# Design review: a minibinder against a DUF5615 domain-containing protein

The target was a DUF5615 domain-containing protein from Methylococcales: MRFLVDAQLPIGLARMLQQQGHESFHVDDLKMMQTPDREIYAWAKQNQSVIISKDEDFVILHNADDNPCVLCWIRVGNTRRKDLLEWFERLLPLIEEKILAGERLLELI

The starting design was a 94-residue minibinder: QEEEEEEEFDYEIIVIIIFRRGRGRRVVRIVSPENAREYYRLFIRLVRRLRRRRRRRIRIREEEDEENGYKSFIVEDDDGEPIAVAEAKKKEEQ

Structure prediction before any mutation:
Amino acid sequence: MRFLVDAQLPIGLARMLQQQGHESFHVDDLKMMQTPDREIYAWAKQNQSVIISKDEDFVILHNADDNPCVLCWIRVGNTRRKDLLEWFERLLPLIEEKILAGERLLELI
Amino acid sequence: QEEEEEEEFDYEIIVIIIFRRGRGRRVVRIVSPENAREYYRLFIRLVRRLRRRRRRRIRIREEEDEENGYKSFIVEDDDGEPIAVAEAKKKEEQ
């Protein structure tokens, strides 16, 4: 599946997902570091991509959309980049399972 | 010293699904082991509030998948509409 990793998350998260066999981009890869959230969301919808973000603004956009794209909302607090990547990687099989089952909004806690 | 205890500890992952009408879809909460106990307690507190505050009864159904080690709690309103589900996954020492 295709992932789009938001600006506040490490580029390494997108690279780990690539190593797992997914098509994955960080917004920096797409030159979208300064792009408003609405435009990032629209891109993800048009490209059938799963958004990974800590930003509640994507939840608001998702909830307002009649046909939302998939959103993975990271809700853990401050953590080192290595610990975040390892934590996300441990949850990834369950994340994939729920997305394939048709879930559109995942809170990762 | 050594990092030995985390591999032996039984990790419980709790998936909490909250059903919403209209534009709010289902929210799936995947709760890592570090937070599982806190979020399970919050779920139980929510169920207790729903029982106390509603004029209509809520129904709690329990389902077990003994083969895979899951236990599910399904909370429904008196019209049979689901309000919340909690799934608890046990990881036992093999």

The site centred on the target's C-terminal strand, Leu105 to Ile109, and a neighbouring helical surface carrying Trp87, Leu91, Leu94, Ile95 and Lys98. The binder's second strand paired with the target strand through backbone hydrogen bonds from Val28 and Ile30, continued by Ser32 in the following loop. Binder Ile30 lay against target Leu91, Leu94, Ile95 and Leu108, while binder Arg26, Arg29 and Glu87 formed salt bridges with target Glu103, Glu107 and Lys98, respectively.

Each candidate was made from the incumbent, the best design up to that point, and compared with it. All structures, and all gains, losses and ties in binding, were computed rather than measured.

## Candidate 1: V28A+Y39K+L46F

V28A+Y39K+L46F was predicted to destabilize the complex and was dropped. Binder Ala28 kept its backbone hydrogen bonds but no longer reached target Leu106. In the binder's second helix, Lys39 only grazed target Ile109, where tyrosine had packed, and position 46 stayed off the interface. Binder Val27 and Asn35 also lost contact with target Glu107 and Ile109, respectively, so thinner packing was the likely cost.

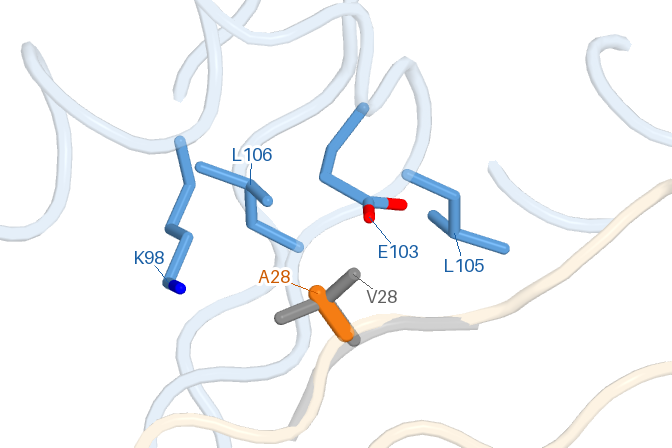
V28A is shown with the old side chain in gray, the new one in orange, and target Lys98, Glu103, Leu105 and Leu106 in blue. In every panel, a dashed line is a polar contact in that particular model; the description keeps to bonds found in a majority of the models.

## Candidate 2: V28I+R29K+V31A

With V28I+R29K+V31A, predicted binding deteriorated sharply versus the incumbent. All three mutations lay in the pairing strand, where Val28 had touched target Leu106, Arg29 had bridged to target Glu107, and Val31 had brushed target Ile109. Lysine keeps arginine's charge but lacks its broad guanidinium group, which may have mattered. No reliable bound structure emerged to test that idea.

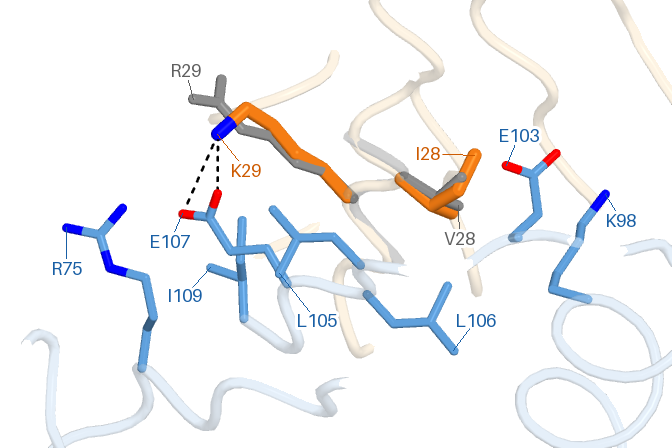
V28I+R29K is shown with target residues including Arg75, Leu106, Glu107 and Ile109.

## Candidate 3: E6V

Introducing E6V left predicted binding about the same, and the starting design remained the incumbent. Neither glutamate nor valine at this position in the first helix made lasting contact with the target. Elsewhere, binder Arg25 gained hydrogen bonds to the backbone of target His62 and Asn63, without evident benefit.

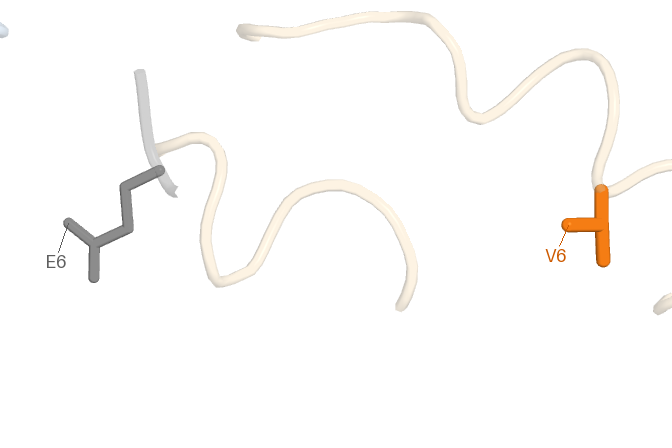
E6V is shown with the old binder laid onto the new pose and no target residue near enough to draw.

## Candidate 4: R20A+V31L+E87D

When R20A+V31L+E87D was applied, predicted binding went down steeply, and the binder could not be placed with confidence. Binder Glu87, in the fifth strand, had paired with target Lys98, which the shorter aspartate may have struggled to reach. Arg20 had made no stable contact and Val31 only a marginal one, but their mutations could not be excluded as causes.

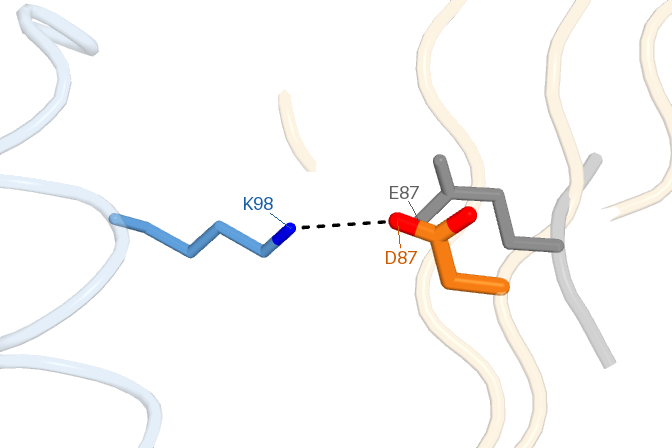
E87D is shown with target Lys98.

## Candidate 5: V15N+P33E+A88L

V15N+P33E+A88L was predicted to stabilize the complex and became the incumbent. In the binder's first strand, Val15 had rested on target Lys98, whereas Asn15 lightly touched target Leu94. Positions 33 and 88 had no lasting target contact before or after.

The clearer gains were nearby. Binder Ile17 now packed against target Leu94 and Lys98, and binder Arg20 formed a salt bridge with target Glu107. In exchange, binder Ile30 lost target Leu91 and Ile95, and binder Val27 lost target Glu107. Recruiting more of the first strand plausibly outweighed those losses, although no single mutation could be credited.

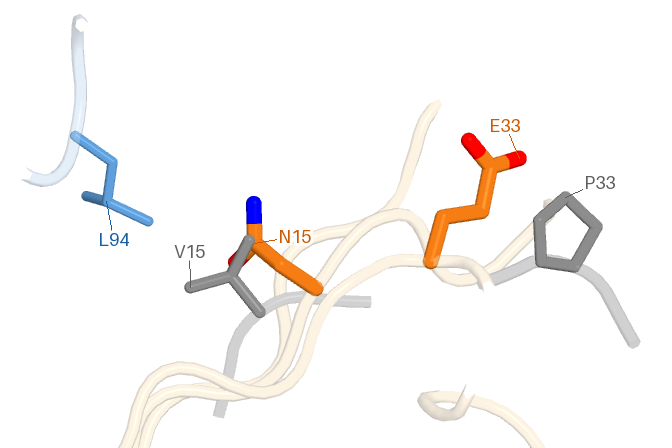
V15N+P33E is shown with target Leu94, the old binder laid onto the new pose.

## Candidate 6: R23Y+R29Y+Y39K

With R23Y+R29Y+Y39K, modelled binding fell far below the incumbent's, and no dependable complex was found. Binder Arg29 had sat near the like-charged target Arg75, but had also bridged to Glu107 and lain against Ile109. A neutral tyrosine would remove the attraction along with the repulsion, possibly a poor trade. Binder Arg23, in a loop, and Tyr39 had made little or no contact.

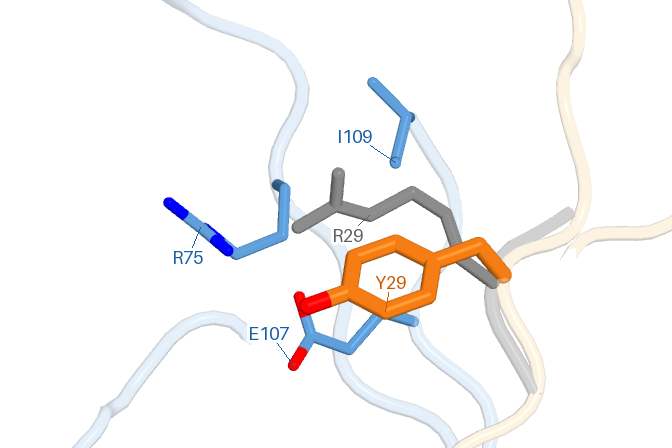
R29Y is shown with target Arg75, Glu107 and Ile109.

## Candidate 7: F19W+R26E+I30V

Introducing F19W+R26E+I30V greatly lowered predicted binding. The bound arrangement was uncertain, so only the old contacts offered clues. R26E put a negative charge where arginine had paired with target Glu103, and I30V shortened a side chain seated on target Leu94 and Leu108. F19W enlarged a ring that had just reached target Lys98 and Glu103. Any of these could have contributed.

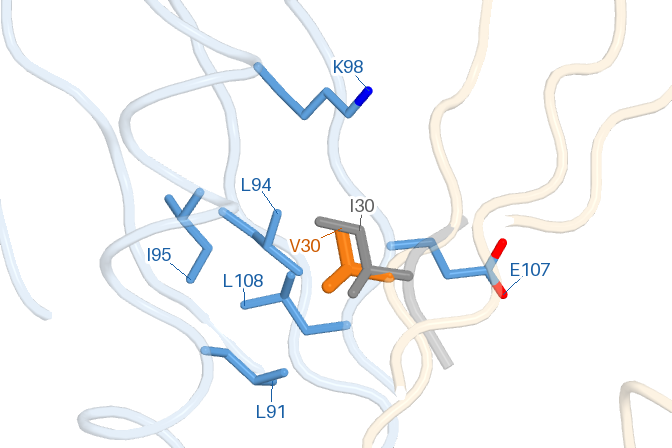
I30V is shown with target residues including Leu91, Leu94, Ile95 and Leu108.

## Candidate 8: F19E+R29Y+V31W

When F19E+R29Y+V31W was applied, computed binding dropped heavily, again without a trustworthy pose. The candidate gave up binder Arg29's salt bridge to target Glu107, replaced a ring near target Lys98 and Glu103 with an acid, and put a bulky tryptophan where valine had skimmed target Ile109. The repeated losses with Arg29 replaced were suggestive, but each involved other mutations.

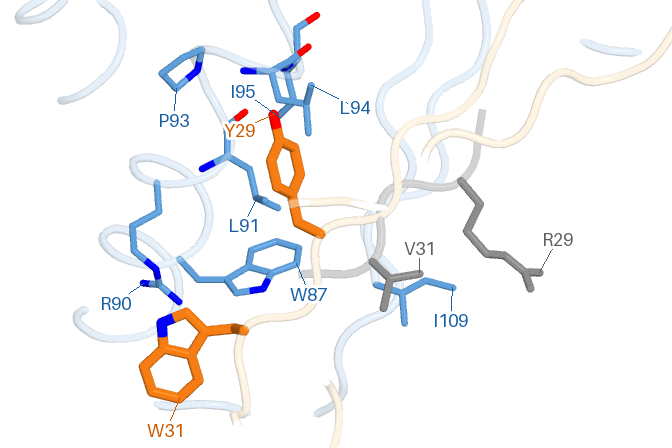
R29Y+V31W is shown laid onto the earlier design's pose, with target residues including Trp87, Leu91, Leu94 and Ile109.

## Candidate 9: R26Y+V28A+D78E

R26Y+V28A+D78E was predicted to destabilize the complex severely, leaving its geometry unresolved. Tyrosine could not reproduce binder Arg26's salt bridge with target Glu103, and alanine offered less surface than Val28 had presented to target Leu106. Together they may have loosened this end of the pairing strand. Binder Asp78 had lain in a loop with no steady partner on the target.

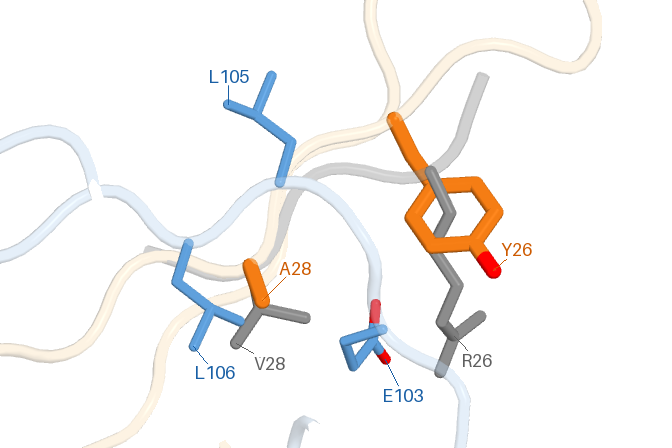
R26Y+V28A is shown with target Glu103, Leu105 and Leu106.

## Candidate 10: V28A

With V28A alone, predicted binding deteriorated versus the incumbent. Alanine preserved the backbone bonds to target Leu105 and Glu107 and the contact with Glu103, but lost Leu106. Binder Ile17 also came away from target Lys98. In this background, valine's extra methyl groups appeared to supply useful packing.

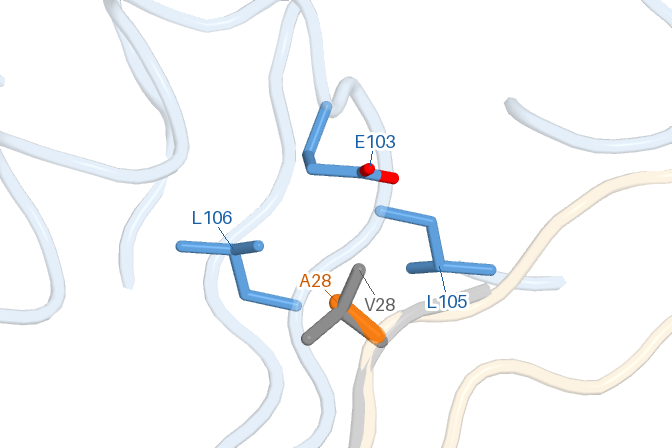
V28A is shown with target Glu103, Leu105 and Leu106.

## Candidate 11: V27I

Introducing V27I left predicted binding essentially intact, and it was not adopted. Both side chains at this pairing-strand position lay against target Leu105, and the added carbon found no new partner.

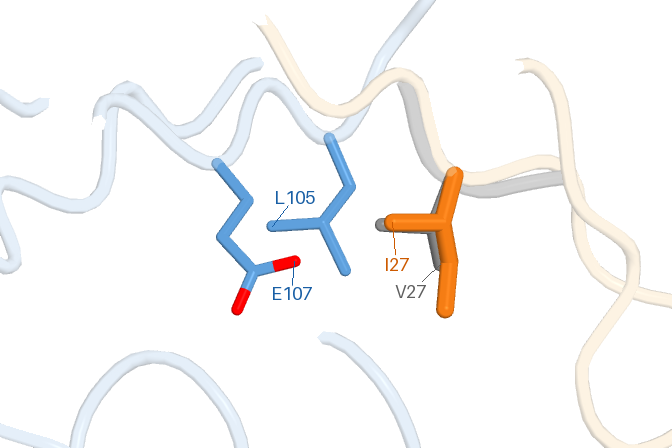
V27I is shown with target Leu105 and Glu107.

## Candidate 12: R20N

When R20N was applied, predicted binding went down sharply. The short, neutral asparagine lost the salt bridge to target Glu107. Binder Ile17 also left target Leu94 and Lys98, and binder Ser32 left target Leu91.

Some starting contacts returned without compensating: binder Ile30 with target Leu91 and Ile95, and binder Glu87 with target Lys98. This single mutation suggested that Arg20 held the first strand in the arrangement gained with candidate 5.

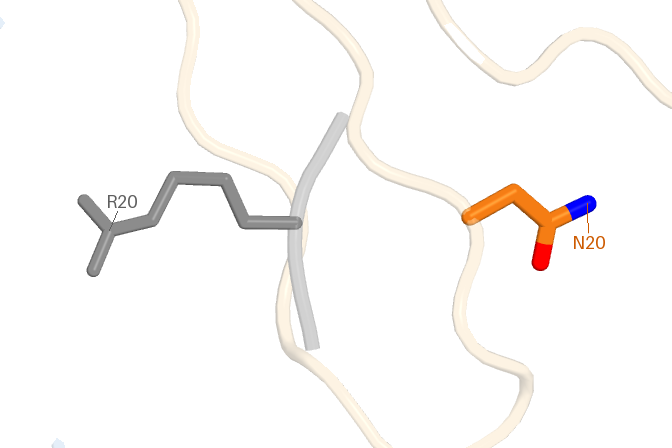
R20N is shown with the old binder laid onto the new pose and no target residue close enough to draw.

## Candidate 13: N35R

N35R left the complex's predicted stability about unchanged and was not kept. Arginine, like asparagine, reached from the binder's second helix to pack against target Ile109, and its charge brought no new salt bridge.

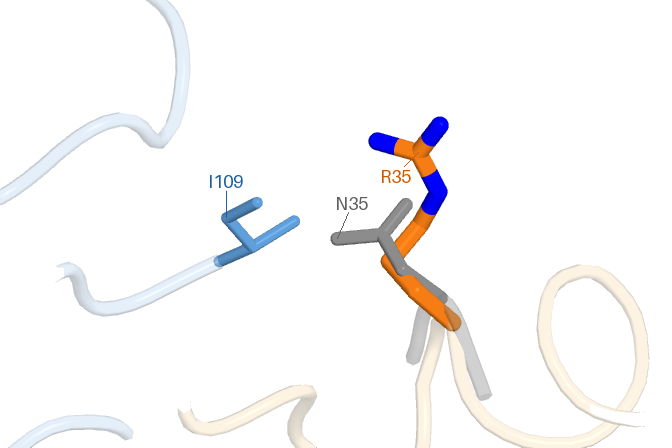
N35R is shown with target Ile109.

## Candidate 14: E87Y

With E87Y, predicted binding improved, and this candidate became the incumbent. Binder Glu87 had by then lost steady contact with the target. Tyrosine made only glancing contact with target Leu94, but binder Asn15 now packed against that leucine and binder Ile30 regained target Ile95. An aromatic ring probably suited this hydrophobic surface better than an unpaired acid, with some of the benefit arising indirectly.

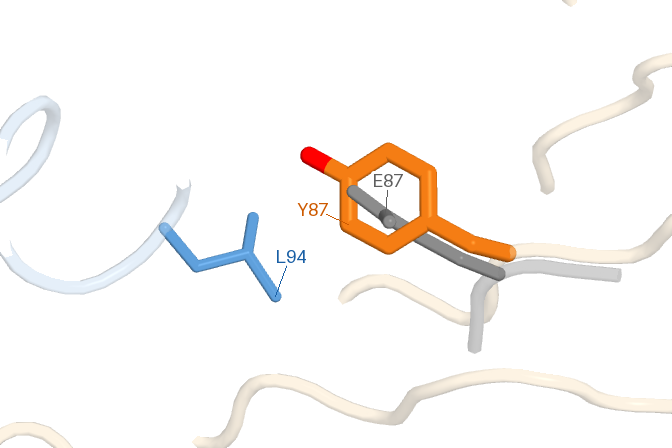
E87Y is shown with target Leu94.

## Candidate 15: V28A

Introducing V28A into the Tyr87 incumbent left predicted binding roughly intact, and the incumbent stayed. Contact with target Leu106 was lost as before, and binder Asn35 left target Ile109. This time, however, binder Phe19, Arg25 and Val31 gained packing against target Glu103, Asn63 and Ile109, respectively. Those contacts may have offset the cost seen in candidate 10.

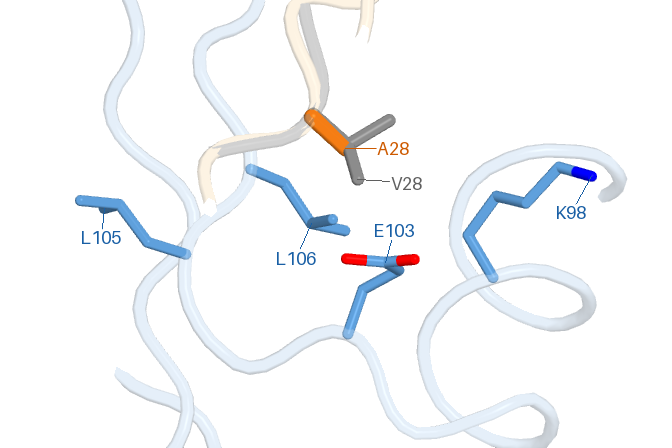
V28A is shown with target Lys98, Glu103, Leu105 and Leu106.

## Candidate 16: V28A+I44V+P82E

When V28A+I44V+P82E was applied, predicted binding went up, and all three mutations were carried forward. In a binder loop, Glu82 formed a salt bridge with target Lys98, where proline had made no lasting contact. Position 44, in the second helix, stayed off the interface. Binder Ala28 and Asn35 again lost target Leu106 and Ile109, while binder Phe19 settled against target Lys98 and Glu103, and binder Arg25 against target Asn63.

Because V28A alone had been neutral on the same incumbent, the new salt bridge was the most plausible source of the gain, though P82E was never separated from I44V.

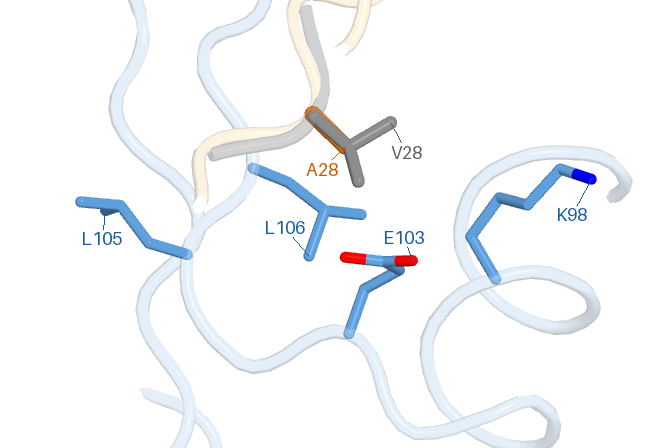
V28A is shown beside target Lys98, Glu103, Leu105 and Leu106.

## Candidate 17: R20S+V31M+S32N

R20S+V31M+S32N was predicted to destabilize the complex greatly and was dropped. Binder Ser20 lost the bridge to target Glu107, and Met31 only brushed target Ile109, where valine had packed. Asn32 kept the backbone pairing with Ile109 but lost serine's hydrogen bond to target Trp87 and its packing against Trp87 and Leu91.

New contacts from binder Ile17 to target Leu94 and binder Tyr87 to target Lys98 did not compensate. Given candidate 12, removing Arg20 probably explained at least part of the loss.

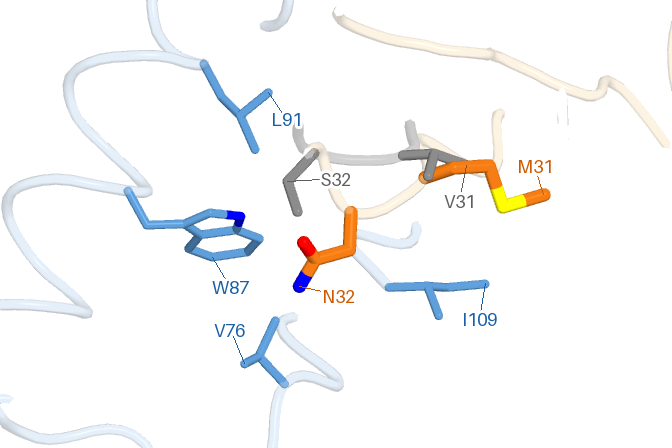
V31M+S32N is shown with target Val76, Trp87, Leu91 and Ile109.

## The resulting design

Candidate 16 was the best overall, carrying V15N+V28A+P33E+I44V+P82E+E87Y+A88L. Its interface was modelled with confidence, and its predicted binding was far better than the starting design's.

Its sequence was: QEEEEEEEFDYEIINIIIFRRGRGRRVARIVSEENAREYYRLFVRLVRRLRRRRRRRIRIREEEDEENGYKSFIVEDDDGEEIAVAYLKKKEEQ

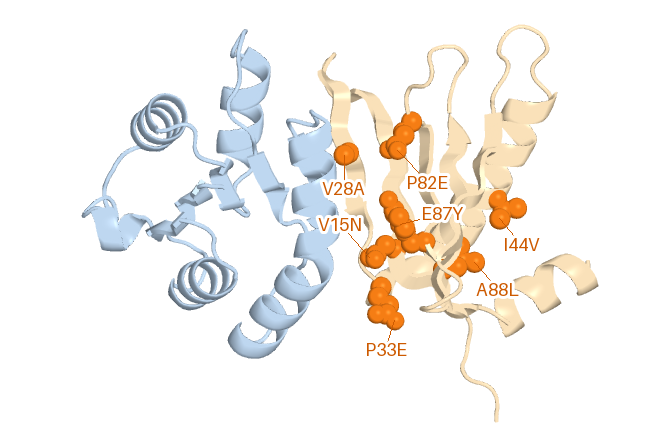
The whole final complex is shown with the target in pale blue, the binder in pale orange, and side chains that differ from the start as orange spheres.

## What this target wants from a binder

The predictions favored a binder strand paired with target Leu105 to Ile109 through the backbone of positions 28, 30 and 32. In the best design, hydrophobic Ile30 met target Ile95, Leu106 and Leu108, and the small, polar Ser32 hydrogen-bonded to target Trp87. Binder Asn15, Ile17, Phe19 and Tyr87 covered target Leu94 and Lys98, with tyrosine preferred over an unpaired glutamate at 87.

Around that core, the predictions favored complementary charges: binder Arg20 and Arg29 for target Glu107, Arg26 for target Glu103, and Glu82 and Glu34 for target Lys98 and Arg90. The evidence was firmest for Arg20, whose replacement alone caused a large predicted loss.

The changes to avoid were removal of those arginines and, less certainly, substitutions at binder positions 30 to 32, which fared badly but were only tried in combinations. V27I and N35R offered no predicted gain. Position 28 depended on context: valine was favored earlier, and alanine was tolerated once Tyr87 was present.